The target was phosphopantetheine adenylyltransferase.

Target sequence: MSKTSVIYPGTFDPITNGHVDLVTRASRMFDEVVVAIAIGHHKNPLFSLEERVALAQSSLGHLSNVEFVGFDGLLVNFFKEQKATAVLRGLRAVSDFEYEFQLANMNRQLDPHFEAVFLTPSEQYSFISSTLIREIARLKGDVTKFVPQAVVEAFERKHQQGW

Starting binder sequence: MRKEISKEKEENLKKFTRELISKYDIEVLGILIIPPDDDGYGYGADPEFTIVIFVRLPDGKVYQIYVDFNADDSDETVEEKIKKAVEEFLKKH

All structures and changes in binding described here were predicted by computation, and none was measured.

## Mutant 1: G44N

G44N made no appreciable difference to the calculation, so the starting design remained the template, the best design so far and the basis for the next mutant. In a binder loop, G44 had only grazed target T11, and the asparagine found no lasting partner. Adding a polar side chain here apparently offered the target nothing to use.

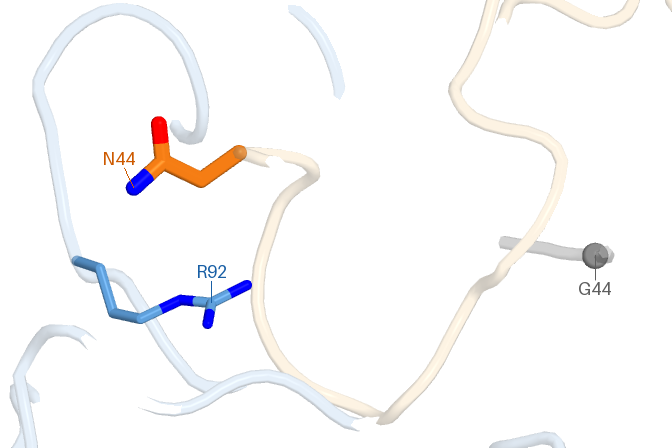
G44N near target R92, with the old binder laid onto the new pose, the old side chain in gray, the new one in orange and target residues in blue. The close-ups each come from a single predicted structure, whose polar contacts are dashed; the discussion ignores those that don't recur across predictions.

## Mutant 2: D39N

The calculation was indifferent to D39N, and the template was kept. The binder's loop aspartate had rested against target H19 and S129, whereas the asparagine only brushed target H19, R92 and D96. Asparagine has nearly the same shape without the charge, which suggests that this template gained little from a negative charge here.

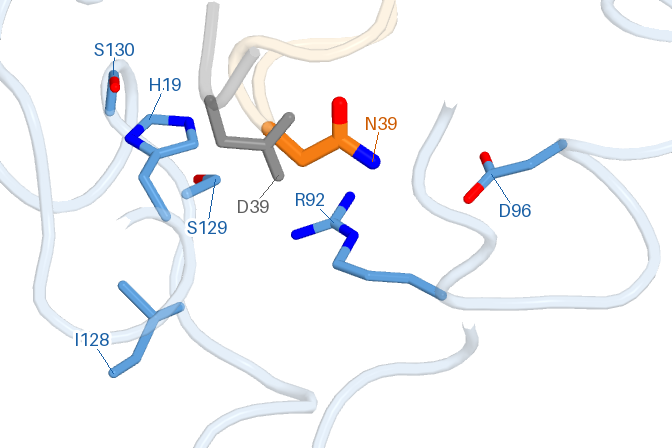
D39N among target H19, R92, D96 and S129.

## Mutant 3: R2L, D39K, Y41R

Together, R2L, D39K and Y41R were disfavored by the calculation. All lay in binder loops. R2 had formed a salt bridge with target D96, though close to the like charge of target R92. D39 had lain against target H19 and S129, and Y41 had skimmed target R89. The mutant could not be placed reliably. New positive charges near the target's arginines may have been repelled, but no single mutation could be blamed.

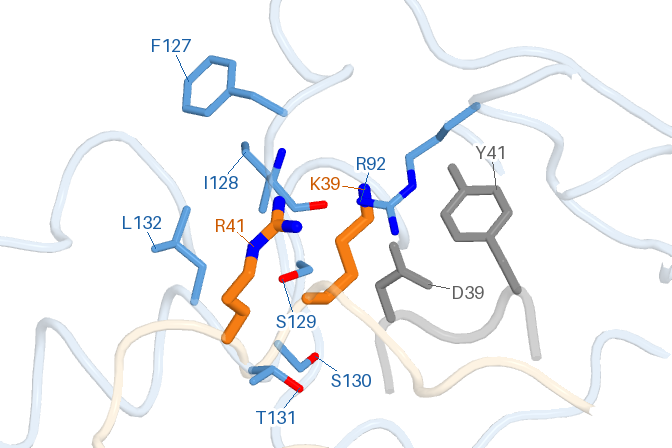
D39K and Y41R, laid onto the template's pose, with target R92 and F127 through L132.

## Mutant 4: Q64S

Q64S was neither favored nor disfavored, and it was not carried forward. On the binder's third strand, Q64 had leaned on target L74. The shorter serine might lose that contact, but the modelled pose was too uncertain to tell, so the contacts did not explain the result.

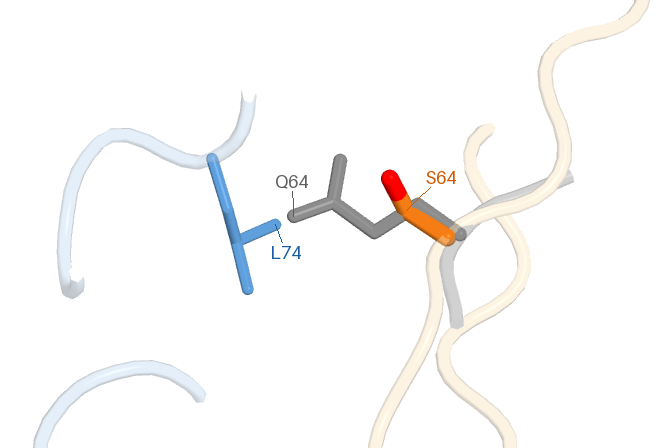
Q64S beside target L74.

## Mutant 5: L32K, Y43F, Y66M

The calculation disfavored the combination of L32K, Y43F and Y66M. In the template, L32 on the first strand had sat against target Q102 and L103, Y43 in the loop had lightly touched target L74 and L75, and Y66 on the third strand had met target H42. No dependable pose emerged for the mutant. A lysine facing a largely nonpolar surface was a plausible cause, though this mutant alone could not separate the mutations.

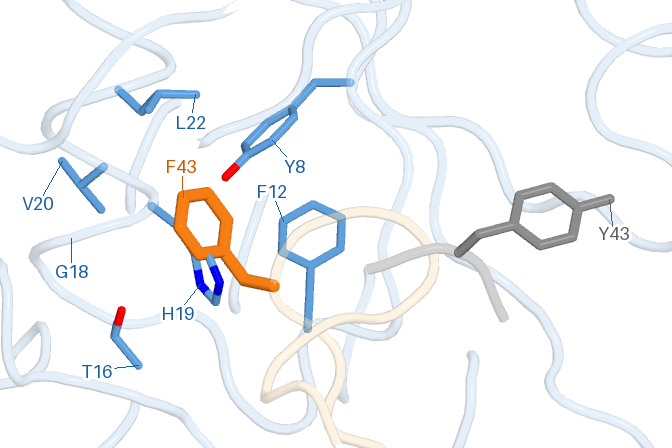
Y43F, laid onto the template's pose, with target residues including F12, T16, H19 and L22.

## Mutant 6: P35D

P35D was disfavored relative to the template. The binder's loop proline had packed against the ring of target Y99, and with aspartate there the binder's placement became uncertain. Proline both stiffens a loop and offers a nonpolar face to an aromatic ring. A charged, more flexible residue probably gave up one or both advantages.

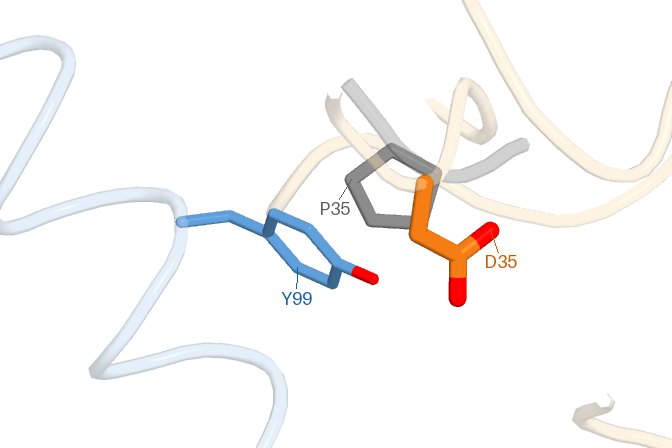
P35D next to target Y99.

## Mutant 7: L32K

On its own, L32K was disfavored by the calculation. The binder's leucine had covered Q102 and L103 on a target helix, and the lysine mutant had no trustworthy pose. Burying a charge without a counter-charge is costly, which was the likely difficulty. This mutation could therefore have accounted for the outcome of mutant 5, although that did not clear Y43F or Y66M.

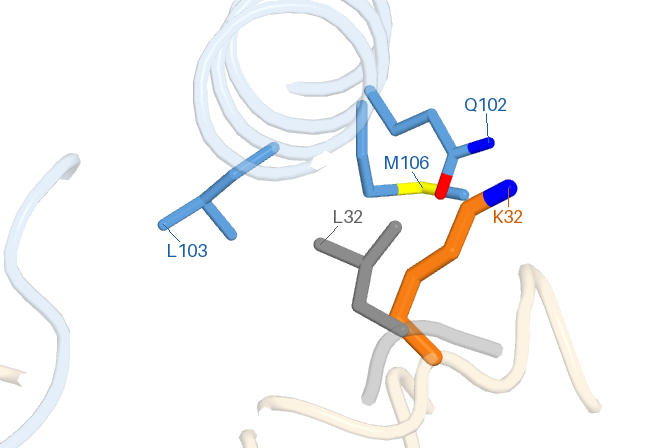
L32K facing target Q102, L103 and M106.

## Mutant 8: Y66F

Y66F was strongly favored by the calculation and became the new template. Without its hydroxyl, the ring on the binder's third strand moved from target H42 to H41. Contacts changed further away as well. Binder Y41 reached target V87, and binder D46 settled against target T131 and formed a salt bridge with target R134. Binder D39 stopped packing against target H19, though it was hydrogen-bonded to it in the new model.

A tyrosine hydroxyl is costly to bury unless it finds a partner. Removing it may have let the binder seat itself better, so that part of the predicted gain arose in the loop.

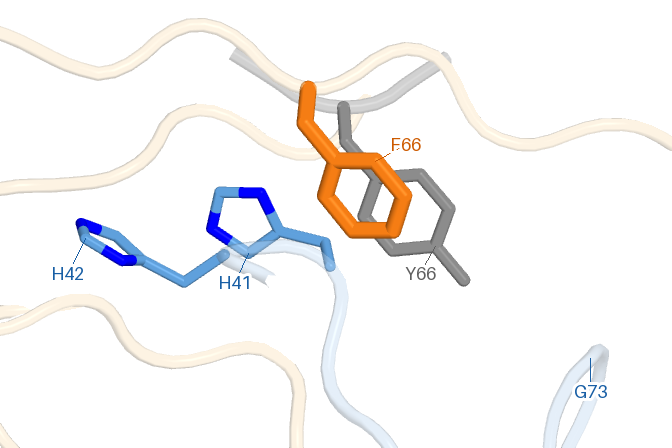
Y66F with target H41, H42 and G73.

## Mutant 9: L29H, Y41F, D46S

Against the new template, the set L29H, Y41F and D46S was disfavored. On the binder's first strand, position 29 traded target M106 for L110. Binder F41 stayed in the pocket lined by target P9, L75, V87, R89 and L103 and reached F114, but lacked the tyrosine's hydrogen bond to target E100. Binder S46 hydrogen-bonded to target K43, replacing the aspartate's contacts with target T131 and R134. Losing the salt bridge may have mattered, but its share was not isolated.

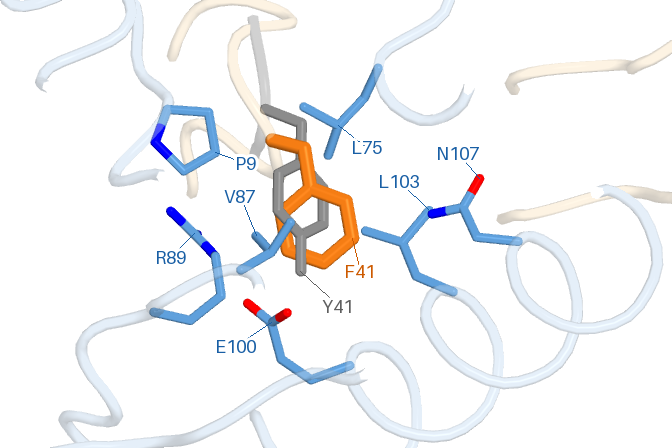
Y41F amid target P9, L75, V87, R89, E100 and L103.

## Mutant 10: F54W

With F54W, predicted binding was essentially unchanged, and the template stood. On the binder's second strand, phenylalanine had contacted target L74 and M106, while tryptophan contacted target L103 and M106. Binder Y41 also slipped off target V87. This nonpolar patch seemed to accept either aromatic side chain without rewarding the extra bulk.

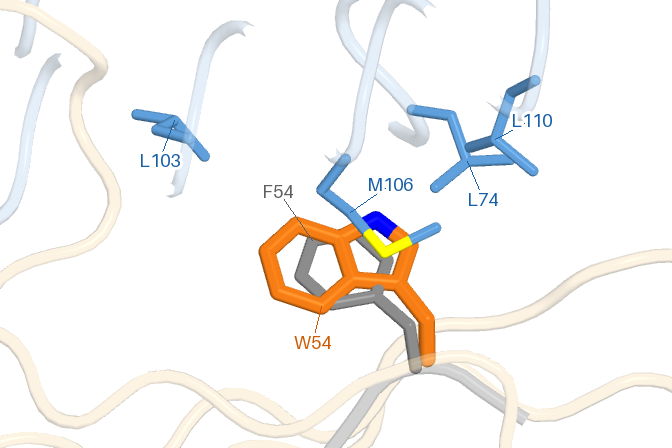
F54W against target L74, L103, M106 and L110.

## Mutant 11: E48T

The calculation disfavored E48T. The binder's loop glutamate had hardly touched target H42, whereas the threonine hydrogen-bonded to target K43. Binder D68 also gained a salt bridge with that lysine, and binder F66 picked up target H42. In exchange, binder D46 lost target T131 and R134, and binder Y41 lost target V87. The new local contacts apparently did not repay these losses, a reason to judge a mutation across the whole interface.

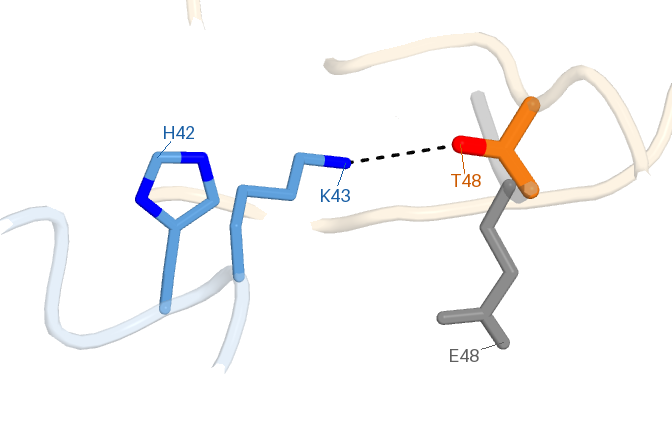
E48T near target H42 and K43.

## Mutant 12: L29I, A45N, Q64V

L29I, A45N and Q64V were disfavored as a group. Binder position 29 moved from target M106 to L110. In the binder loop, A45 had packed against target H42, but the asparagine only skimmed target H42, K43 and N44. Binder V64 kept the contact with target L74. Meanwhile binder F66 moved from target H41 to H42, and binder D68 lost its hydrogen bond to target H41. The fit may have suffered at either patch.

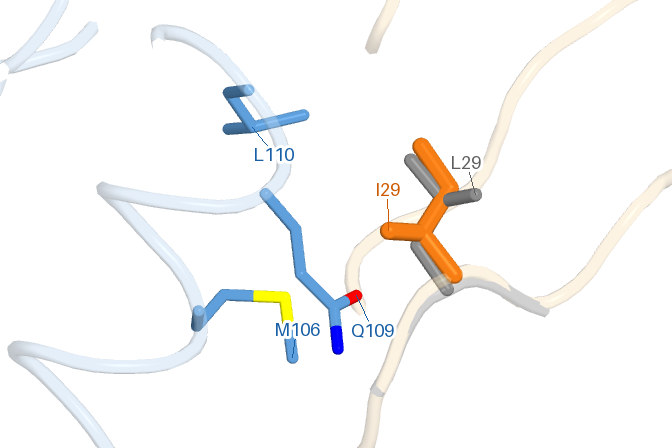
L29I with target M106, Q109 and L110.

## Mutant 13: D38G

D38G came out level with the template and was not kept. The binder's loop aspartate had made only a glancing contact with target T131, and the glycine made an equally faint one with target Y99. Next door, binder D39 exchanged its hydrogen bonds to target H19 and R89 for a salt bridge with R89 and packing against target G10 and T11. The side chain at 38 seemed to contribute little, and its neighbor's trade appeared roughly even.

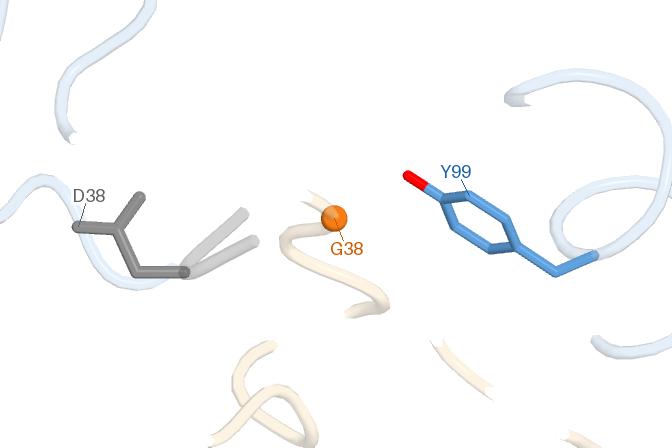
D38G near target Y99, with the old binder laid onto the new pose.

## Mutant 14: Y41G

The calculation showed no preference for or against Y41G, leaving the template in place. The binder's tyrosine had nestled among target P9, L75, V87, R89 and L103 and hydrogen-bonded to target E100. Glycine made only faint contact with target P9, G10, F71 and R89. The contacts did not explain why so large a deletion cost so little. A side chain that looks like an anchor need not act as one.

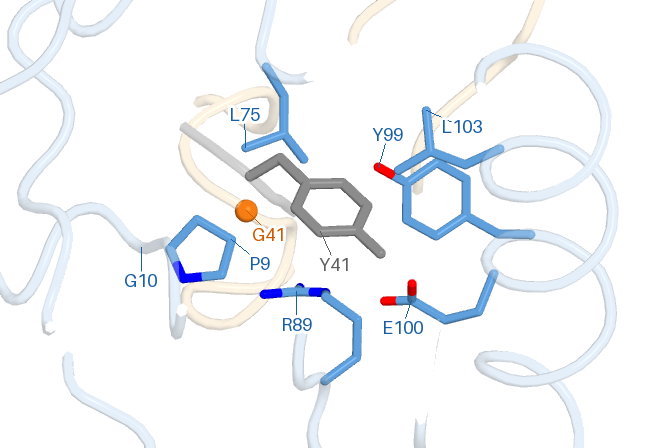
Y41G among target P9, G10, L75, R89, E100 and L103.

## Mutant 15: L29F, F54H, F66S

The mutant carrying L29F, F54H and F66S was strongly disfavored. Binder F29 met target Q109 instead of M106, binder H54 kept target M106 but lost L74, and binder S66 had no stable contact where the ring had met target H41. The binder shifted, breaking the salt bridge from its K7 to target E98 and the hydrogen bonds from its D39 to target H19 and R89. Replacing nonpolar rings with polar side chains probably weakened the strands' modelled grip, although the individual effects were unknown.

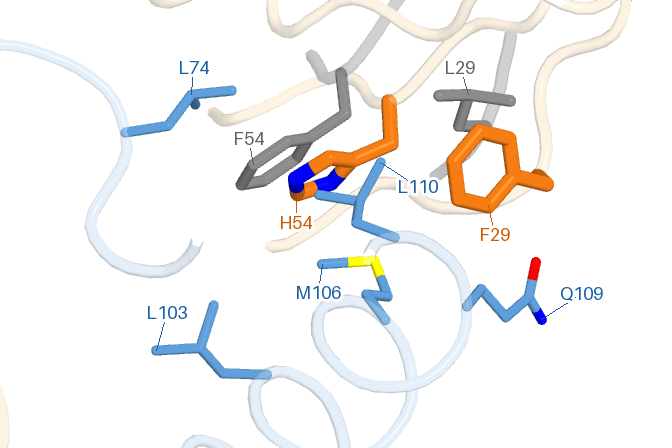
F54H and L29F with target L74, M106, Q109 and L110.

## Mutant 16: L29G, I34V, D39K

The calculation heavily disfavored L29G, I34V and D39K in combination. In the template, L29 had rested on target M106, I34 had grazed target Y99, and D39 had hydrogen-bonded to target H19 and, through the backbone, R89. No reliable pose was available to show new contacts. Trimming the first strand removed nonpolar surface, and glycine may have destabilized it. Lysine at 39, also present in mutant 3, may have been repelled by target R89, but it was never tested alone.

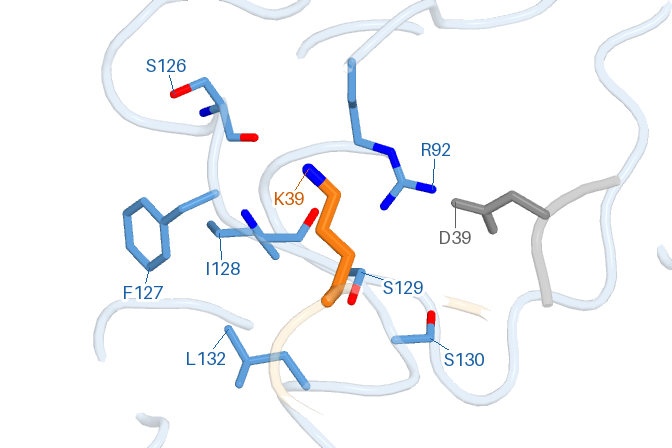
D39K, laid onto the template's pose, with target residues including R92, F127, I128 and S129.

## Mutant 17: D68H

D68H was disfavored by the calculation. On the binder's third strand, the aspartate had hydrogen-bonded to target H41, while the histidine lay against target H42 and bonded to its backbone. Binder Y43 gained a backbone hydrogen bond to target H42, binder F66 moved there from target H41, and binder D39 lost its bond to target H19. With gains and losses mixed, the contacts gave no clear cause.

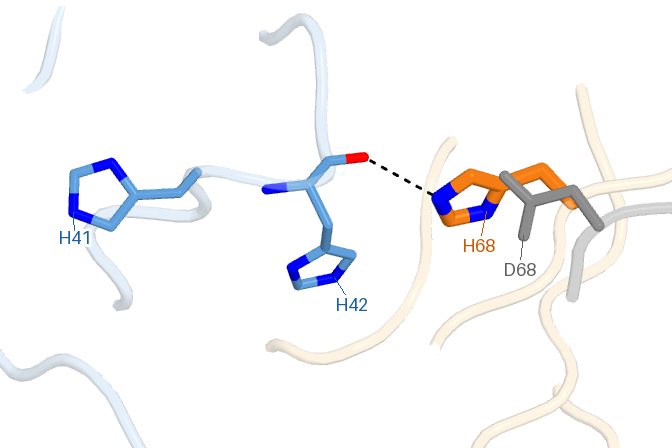
D68H beside target H41 and H42.

## Mutant 18: I34F, D38F, F49W

Introduced together, I34F, D38F and F49W were favored by the calculation and carried forward. Binder I34 and D38 had scarcely reached the target. Now F34 on the first strand packed against target Y99 and L103, and F38 in the loop against target Y99, E100 and L103. On the binder's second strand, F49 had lacked a steady contact, and W49 just brushed target Y99.

Elsewhere, binder L32 gained target M106 as binder L29 lost it, binder Y41 exchanged target V87 for G10 and F71, and binder F66 left target H41. Fuller aromatic coverage of the target helix was the likeliest source of the gain, but no one mutation could be credited.

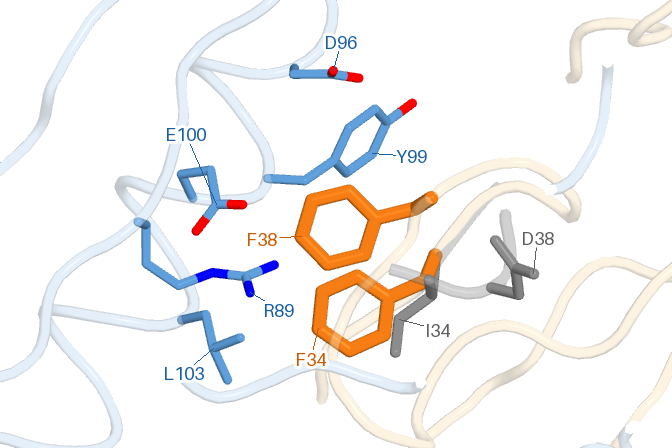
D38F and I34F with target Y99, E100 and L103, the old binder laid onto the new pose.

## The resulting design

Mutant 18 was the best design overall, carrying I34F, D38F, F49W and Y66F. The calculation strongly favored it over the start, and its interface was predicted with confidence.

Final binder sequence: MRKEISKEKEENLKKFTRELISKYDIEVLGILIFPPDFDGYGYGADPEWTIVIFVRLPDGKVYQIFVDFNADDSDETVEEKIKKAVEEFLKKH

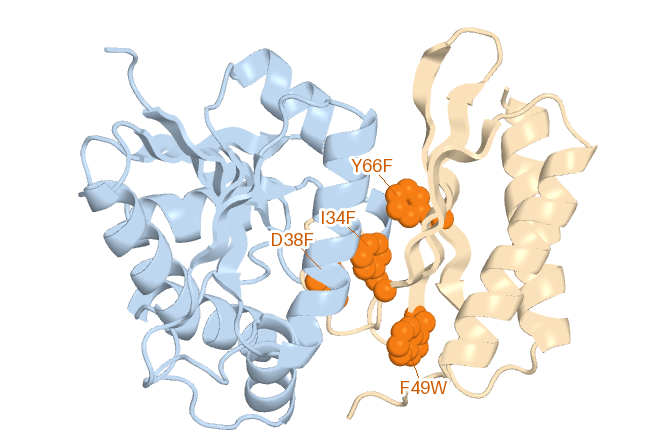
The whole final complex, with the target in pale blue, the binder in pale orange and the side chains that differ from the start as orange spheres.

## What this target wants from a binder

The predictions favored a nonpolar face over the target helix bearing Y99, L103, M106 and L110, extending to target L74. Binder L32, F34, P35, F38, F54 and V62 supplied most of it. Leucine at 32 and proline at 35 were each preferred to the charged residue tried. Phenylalanines at 34 and 38 were favored in combination with W49, and position 54 accepted phenylalanine or tryptophan. Beside target H41 and H42, the clearest preference was for phenylalanine over tyrosine at binder position 66.

Around this face, the calculation preferred the binder's acidic E48 and D68 to the replacements tried, and both favored mutants had a salt bridge from binder D46 to target R134. Binder positions 41, 44 and 64 each tolerated a substitution without benefit.

The changes to avoid, by these predictions, were lysine at binder position 32 and aspartate at 35. With less certainty, because they came only in combinations, the same held for lysine at 39, polar side chains at 54 and 66, and replacements of L29.